# Mutating a nanobody against an HdeA/HdeB family protein

The starting design was a 118-residue nanobody modelled against a largely helical surface of an HdeA/HdeB family protein from Rhodobacterales.

Starting nanobody: EVQLVESGGGVVQPGGSLRLSCAASGFTFRRSPLYWYRQAAGIERELIATISHSGTTDYVDSVKGRFTISRDNSENTMYLQMNSLRAEDTGLYYCARLRNIFFLDLYWGQGTLVTVSS

Target, possibly one domain of the protein: MKHLLTTTVAFMLMTAATTAQAETAQERKARCEAQGEIVTKAVALRLKRTNETKAKEAIKASTEEALQGAIPLLVGYIYTLPRKDLKANDVPAVFIEQCAAFEPE

Predicted starting complex, target first:
């Protein structure tokens, strides 16, 4: 009379772990490089004097959907910079380096 | 301190119009691109319109031809004229300015509520 295994009722709701995790350095570097490709295209188009609206359209056509939300902000920023600074500096490389090193407060 | 204060939201019937304002301070307004976002209940904020420092405008397809973004640099104020409003336009409307290019972080206003109901 001792063969009843206590079946532990696994009404385990798989608690989805709430993962409010900060971006790792590796994830940040990958994001900064992907955004850096957008910056590279924006700089090139601006130096060719492409209209900002047309630049956003061209970049969107060659950018995966997950990154497209960044295009208006990155292109808008590049189009506010003095063109002399875009000519004199490797702006995409500086962006990637500073983006990868940036830690939010 | 950067401040953005939206106003002009309200209740309107479908096909109606509203004009939103965004009063800005704490930054060089005339040199800054500015943005309108909206947020419907239960979804992420959506970029709907942009205006460059020089006045170049862009819109998402869902609002093209119905909404007009504008700026008055003498008043440090951005506007959104909304015409032909639809039920789908209901939500909180935010003006925004880029805070940090490396994180794509934005300064936001408090939002103004637009309700389109029949």
């Amino acid at each position: 009379m001792k063969h009843l295994l206590t079946t532990t009722v696994a009404f385990m709701l798989m608690t989805a772990a709430t993962t409010a995790q900060a971006e790792t350095a590796q994830e940040r570097k990958a994001r900064c490089e992907a955004q850096g490709e957008i910056v590279t295209k924006a700089v090139a188009l601006r130096l060719k004097r492409t209209n900002e609206t047309k630049a956003k359209e061209a970049i969107k056509a060659s950018t995966e959907e997950a990154l497209q939300g960044a295009i208006p902000l990155l292109v808008g920023y590049i189009y506010t910079l003095p063109r002399k600074d875009l000519k004199a500096n490797d702006v995409p490389a500086v962006f990637i380096e500073q983006c990868a090193a940036f830690e939010p407060e | 301190e950067v401040q953005l204060v939206e106003s002009g939201g309200g209740v309107v019937q479908p096909g109606g119009s509203l004009r939103l304002s965004c009063a800005a301070s704490g930054f060089t307004f005339r040199r800054s691109p500015l943005y309108w976002y909206r947020q419907a209940a239960g979804i992420e904020r959506e970029l709907i319109a942009t205006i460059s420092h020089s006045g170049t405008t862009d819109y998402v397809d869902s609002v093209k031809g119905r909404f007009t973004i504008s700026r008055d640099n003498s008043e440090n104020t951005m506007y959104l004229q909304m015409n032909s409003l639809r039920a789908e336009d209901t939500g909180l409307y935010y003006c925004a300015r880029l805070r940090n290019i490396f994180f794509l972080d934005l300064y936001w206003g408090q939002g103004t509520l637009v309700t389109v109901s029949s």

The nanobody's CDR3 laid Leu98, Ile101, Phe102, Leu104 and Leu106 across a hydrophobic patch that included target Leu73, Leu74, Tyr77 and Phe95. CDR1 touched target Leu73 and Thr80, while CDR2 made polar contacts with target Thr53 and Lys56. Numbering is sequential along each chain, not an antibody scheme. Every structure and binding effect here was computed, not measured.

Each step mutated the reference, meaning the best design so far.

## Step 1: Phenylalanine in place of Asn100

This CDR3 mutation was predicted to be very harmful. Asn100 had rested against target Phe102, but with phenylalanine no reliable complex emerged. Despite the aromatic neighbour, the ring may have been too bulky for the loop.

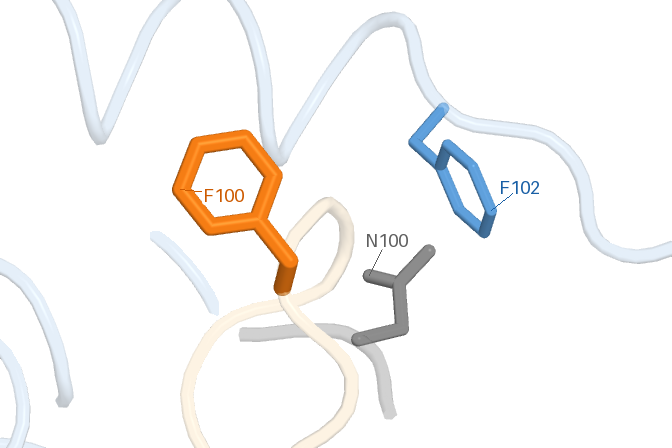
Phenylalanine (orange) in place of Asn100 (gray), with target Phe102 (blue). The close-ups each come from a single predicted structure, whose polar contacts are dashed; a bond that most other predictions lack is treated as absent in the text.

## Step 2: Leucine in place of Phe102, aspartate in place of Leu104

With both CDR3 mutations, the nanobody was predicted to bind far worse and could not be placed with confidence. Its Phe102 had contacted target Phe95, Gln98, Cys99 and Phe102, while Leu104 had covered target Ala70, Leu73 and Leu74. Burying a charge was probably costly, though losing the ring may also have mattered.

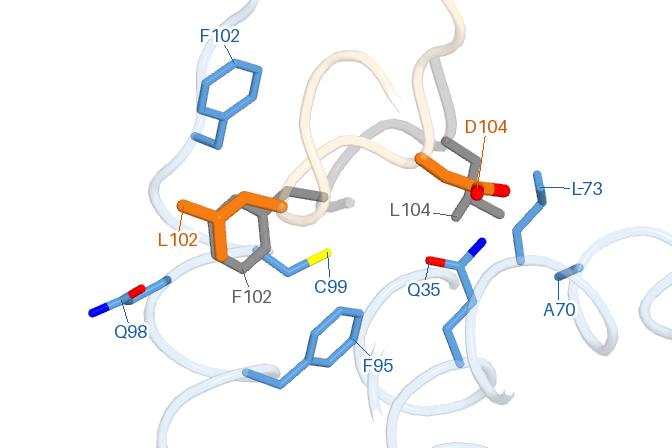
Leucine at 102 and aspartate at 104, with target Ala70, Leu73, Phe95 and Phe102.

## Step 3: Leucine in place of Pro33

Leucine in CDR1 was predicted to be very harmful. Pro33 had leaned on target Thr80, and the variant found no convincing position. Proline's compact, rigid ring may have helped shape the loop.

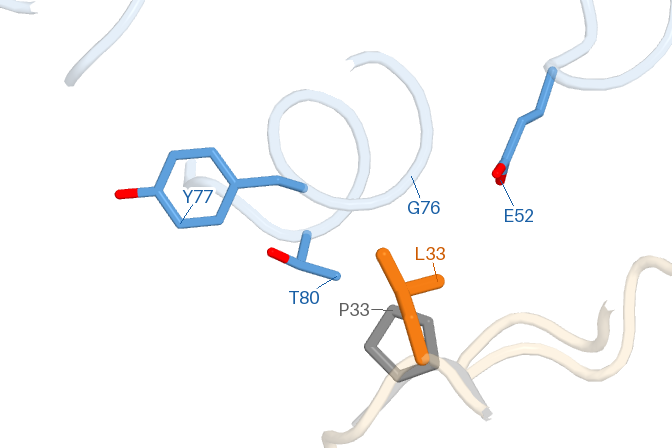
Leucine in place of Pro33, with target Gly76, Tyr77 and Thr80.

## Step 4: Tryptophan in place of Asp58, glutamate in place of Phe102

This variant was predicted to bind much worse, with no dependable binding mode. In CDR2, Asp58 had formed a hydrogen bond with target Thr53 and a salt bridge with target Lys56. The mutations removed that complementary charge and put a charge at a largely nonpolar contact; either could have been responsible.

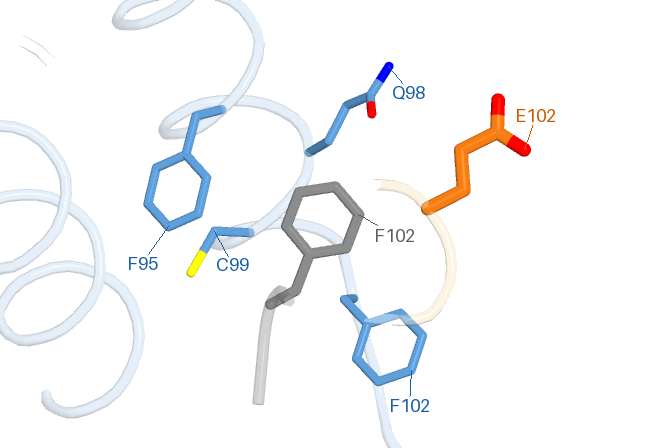
Glutamate in place of binder Phe102, with target Phe95, Gln98, Cys99 and Phe102.

## Step 5: Phenylalanine, glutamine and threonine in place of Thr56, Thr57 and Phe102

Together these were predicted to be very harmful, leaving the complex uncertain. The CDR2 threonines had only grazed target Thr53, so loss of the well-packed CDR3 ring was a plausible cause, though it was not isolated.

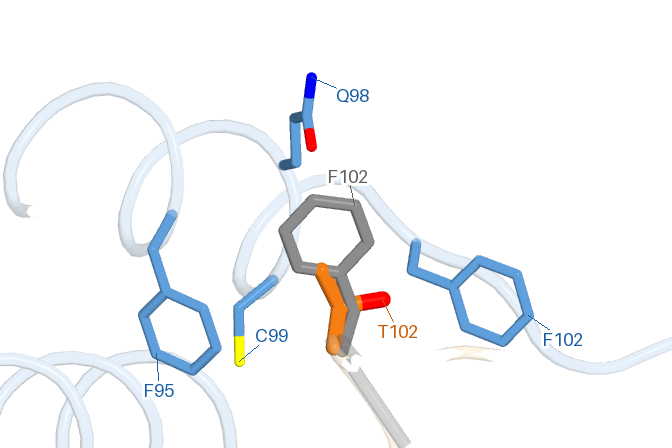
Threonine in place of binder Phe102, with target Phe95, Gln98, Cys99 and Phe102.

## Step 6: Leucine, tryptophan and glutamate in place of Thr57, Phe102 and Leu106

The resulting nanobody was predicted to bind far worse and had no trustworthy placement. Tryptophan may have been too large beside target Phe95, or glutamate too polar for target Leu73, which CDR3's Leu106 had covered.

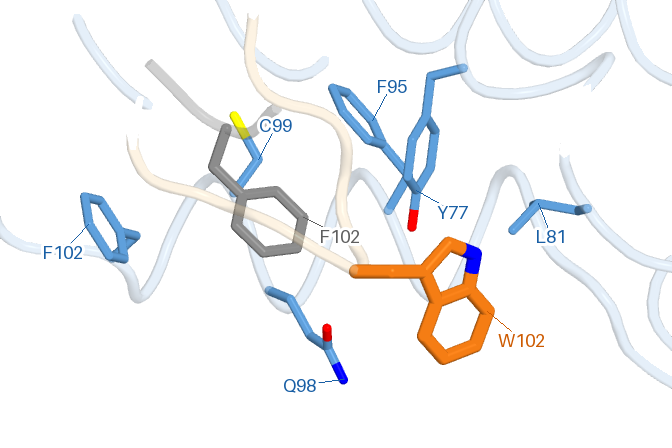
Tryptophan in place of binder Phe102, with target Tyr77, Phe95, Gln98 and Phe102.

## Step 7: Phenylalanine in place of Tyr35, valine in place of Leu104

Although conservative, this pair was predicted to be very harmful. Tyr35 in CDR1 and Leu104 in CDR3 had both pressed on target Leu73. Without a reliable complex, it was unclear whether the missing hydroxyl or the shorter side chain mattered. The starting design remained the reference.

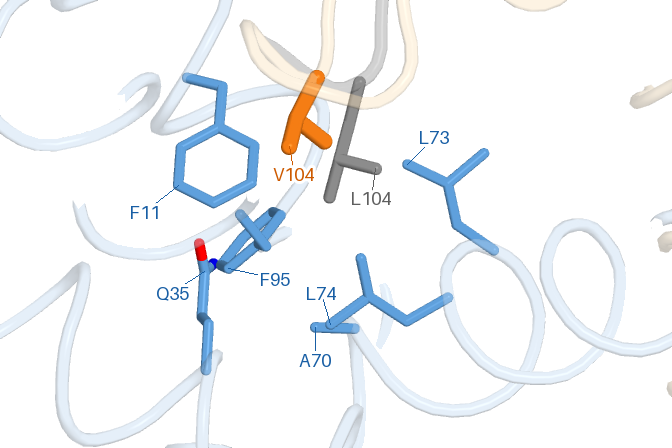
Valine in place of Leu104, with target Ala70, Leu73 and Leu74.

## Step 8: Tyrosines in place of Phe102 and Phe103

The double-tyrosine variant was predicted to bind better and became the reference. Tyr102 kept the old ring's packing and the backbone hydrogen bond to target Arg31. Residue 103 exchanged target Arg31 for target Phe102 while staying on Pro104, and binder Ile101 reached target Phe95. CDR3 may have settled more snugly, but neither tyrosine could be credited alone.

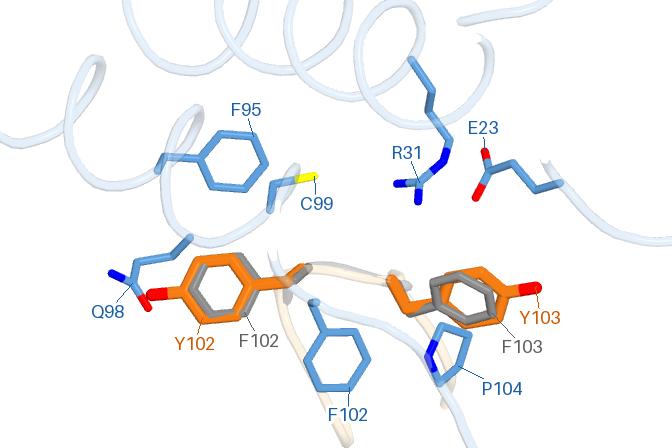
Tyrosines at 102 and 103, with target Arg31, Phe95, Phe102 and Pro104.

## Step 9: Tryptophan in place of Tyr35, arginine in place of Tyr103

These mutations were predicted to be very harmful. Trp35 still met target Leu73. Arg103 formed a salt bridge with target Glu23, but approached the positive target Arg31 and left Pro104. Binder His53 and Ile101 lost contact with target Thr80 and Phe95, respectively. Repulsion or tryptophan's bulk may have outweighed the new bridge.

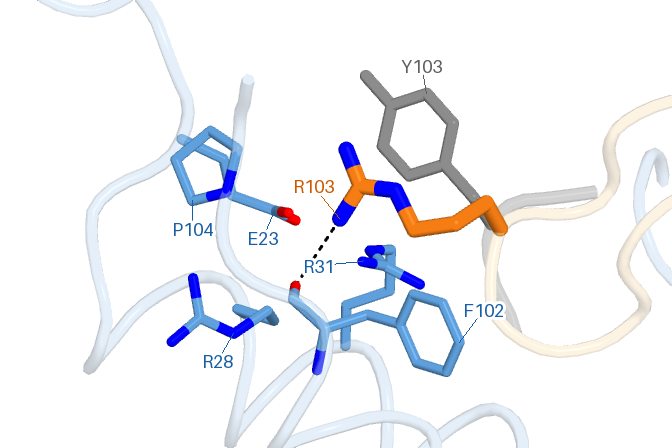
Arginine in place of Tyr103, with target Glu23, Arg31, Phe102 and Pro104.

## Step 10: Phenylalanine, arginine and phenylalanine in place of His53, Ser54 and Tyr102

This design was predicted to bind worse. Both phenylalanines preserved their predecessors' contacts. In CDR2, where Ser54 had lacked a steady partner, arginine hydrogen-bonded to the backbone of target Tyr79 but sat near target Arg46. Those like charges, or the hydroxyl lost at 102, may explain the decline.

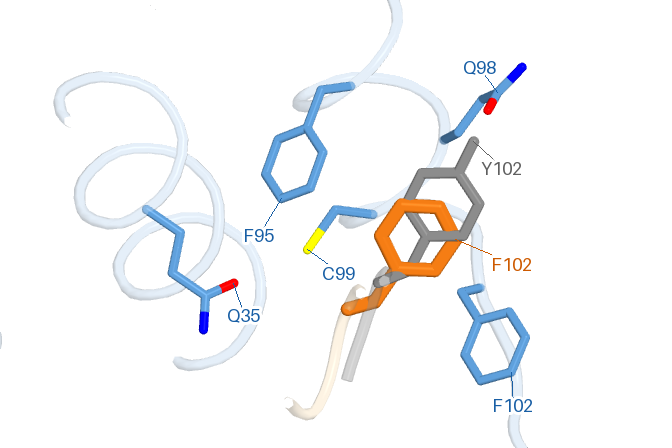
Phenylalanine in place of Tyr102, with target Phe95, Gln98, Cys99 and Phe102.

## Step 11: Leucine in place of Pro33

Repeated on the double-tyrosine reference, this mutation was again predicted to be very harmful. Leucine retained the contact with target Thr80, but binder Thr50 lost its hydrogen bond to target Lys56, and binder Asp58 neared the similarly charged target Glu52. New hydrogen bonds from both CDR3 tyrosines apparently could not offset the disturbance in CDR2.

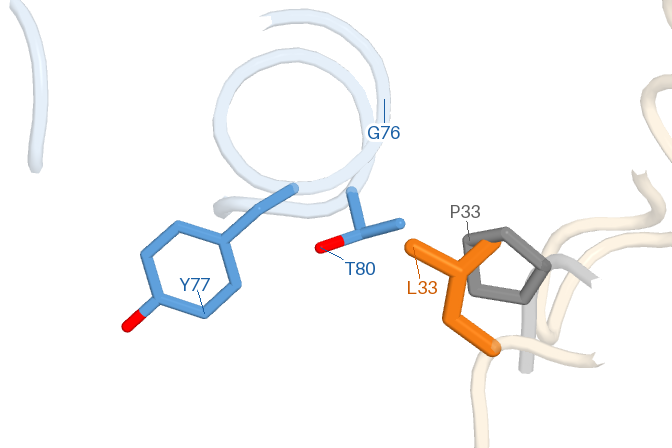
Leucine in place of Pro33, with target Gly76, Tyr77 and Thr80.

## Step 12: Histidine, asparagine and threonine in place of Ser52, Thr57 and Asp58

With this CDR2, the nanobody was predicted to bind far worse. Ser52 had only brushed target Glu52; histidine hydrogen-bonded to it and also met target Gly76, Tyr79 and Thr80. Asn57 stayed peripheral. Thr58 replaced the salt bridge to target Lys56 with a hydrogen bond, while binder Thr50 lost its own. Crowding or the lost charge may have outweighed the added contacts.

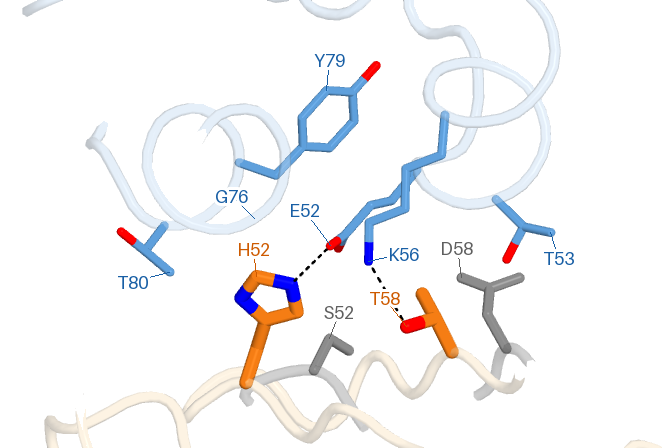
Histidine at 52 and threonine at 58, with target Glu52, Lys56, Tyr79 and Thr80.

## Step 13: Phenylalanine in place of Ile101

This single CDR3 mutation was predicted to be helpful and was carried forward. The ring kept isoleucine's contacts with target Leu74, Tyr77 and Phe95 and extended to Val39 and Ile78, probably filling the hydrophobic pocket more completely. Binder Tyr102 gained target Val94, though it lost Cys99 and the hydrogen bond to Arg31.

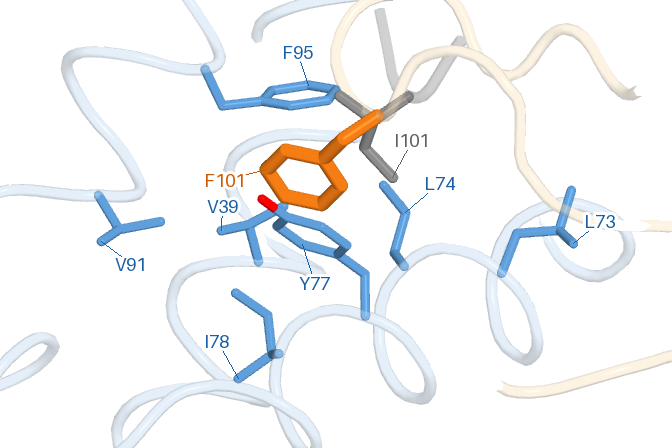
Phenylalanine in place of Ile101, with target Val39, Leu74, Tyr77, Ile78 and Phe95.

## Step 14: Methionine in place of Leu34, glutamine in place of Leu106

The pair was predicted to be harmless but brought no gain, so the reference stood. Neither side chain at CDR1 position 34 steadily touched the target. Gln106 lay against target Leu73 as leucine had, suggesting that this spot tolerated a neutral polar group.

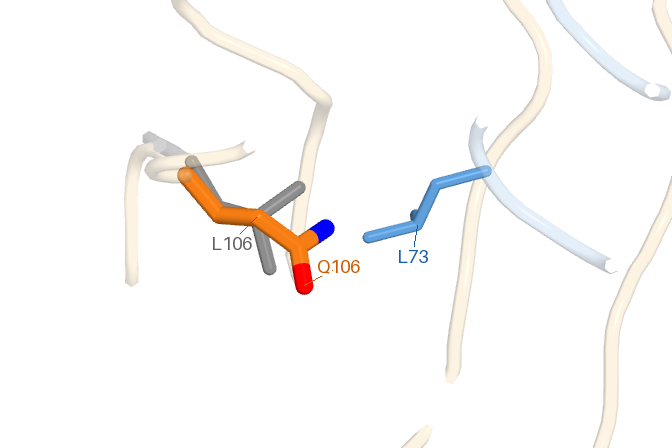
Glutamine in place of Leu106, with target Leu73.

## Step 15: Isoleucine in place of Tyr35, histidine in place of Asp58

This combination was predicted to bind much worse and gave no credible complex. In the reference, Tyr35 covered target Pro72 and Leu73, whereas Asp58 by now only skimmed target Lys56. Losing the ring was a plausible cause, but the mutations were not separated.

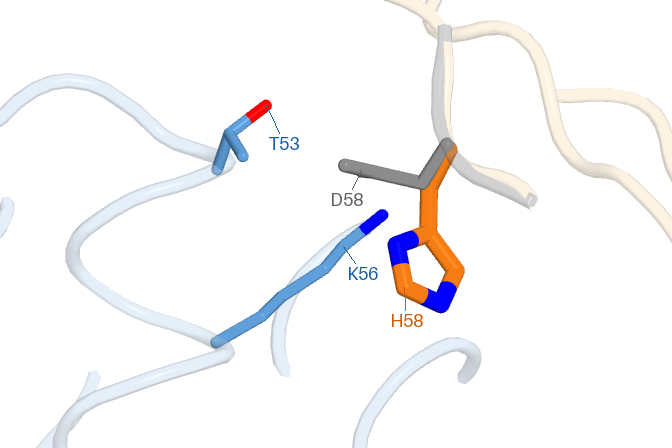
Histidine in place of Asp58, with target Thr53 and Lys56.

## Step 16: Aspartate in place of Leu104

On its own, this mutation was predicted to be very harmful, leaving the nanobody without a reliable position. Leucine's partners, target Ala70, Leu73 and Leu74, were all nonpolar and probably could not repay the cost of stripping water from a carboxylate.

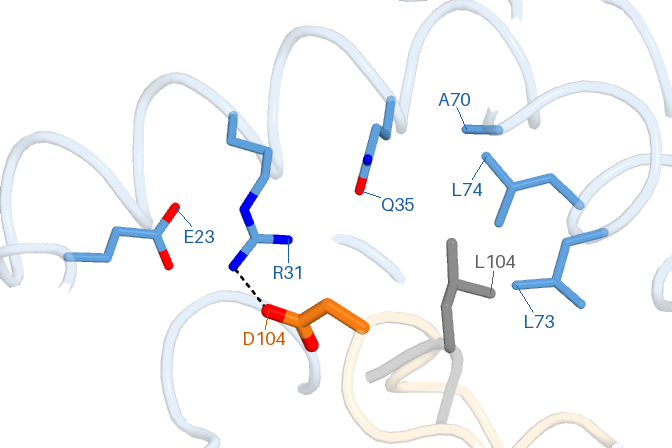
Aspartate in place of Leu104, with target Ala70, Leu73 and Leu74.

## Step 17: Glycine, serine and serine in place of Ser52, Thr56 and Tyr103

With these smaller residues the nanobody was predicted to bind better, and all three were kept. Gly52 and Ser56 made only glancing contact, and Ser103 still touched target Phe102. Binder Ser54 gained a hydrogen bond to target Glu52 as Thr50 lost its bond to target Lys56. CDR2 may have gained room to adjust, but the contacts did not clearly explain the improvement.

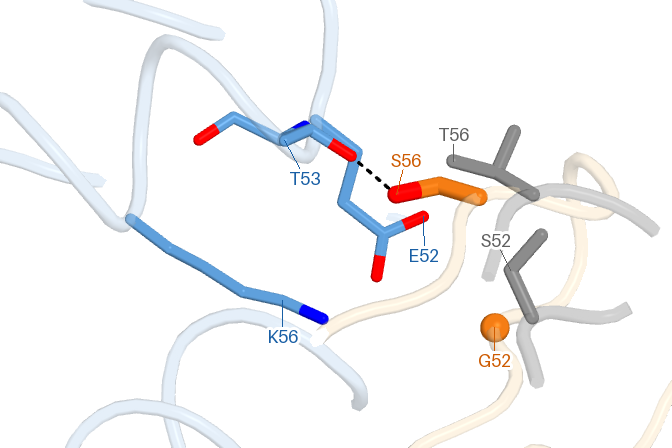
Glycine at 52 and serine at 56, with target Glu52, Thr53 and Lys56.

## The final design

The design from step 17 was the best overall, predicted to bind far better than the start through a confidently modelled interface. It carried Gly52, Ser56, Phe101, Tyr102 and Ser103.

Final nanobody: EVQLVESGGGVVQPGGSLRLSCAASGFTFRRSPLYWYRQAAGIERELIATIGHSGSTDYVDSVKGRFTISRDNSENTMYLQMNSLRAEDTGLYYCARLRNFYSLDLYWGQGTLVTVSS

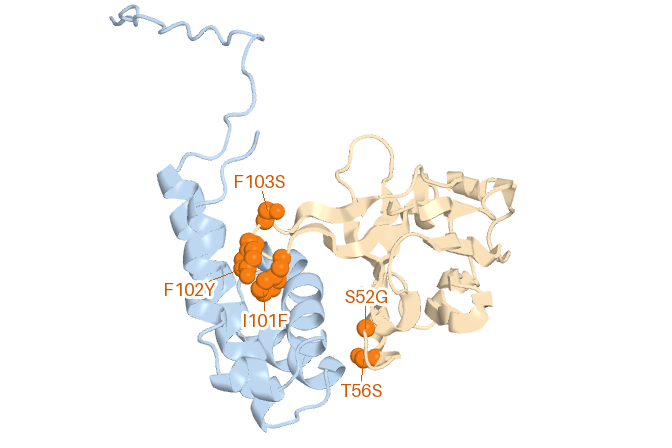
The final complex, with the target pale blue, the nanobody pale orange and the mutated side chains as orange spheres.

## What this target wants from a binder

The predictions favored a hydrophobic CDR3 core: phenylalanine at 101 reaching target Val39 and Ile78, tyrosine or phenylalanine at 102 against target Phe95, and leucine at 104 over target Ala70, Leu73 and Leu74. Phe101 was the only gain traced to a single mutation. Binder positions 103 and 106 accepted neutral polar residues.

Around that core, the predictions favored keeping binder Pro33, Tyr35 and Asp58, with small residues at 52 and 56, although only Pro33 was tested alone. They argued most directly against aspartate at 104, leucine at 33 and phenylalanine at 100. Combined mutations also suggested avoiding nonaromatic residues or tryptophan at 102, and positive charges near target Arg31 or Arg46.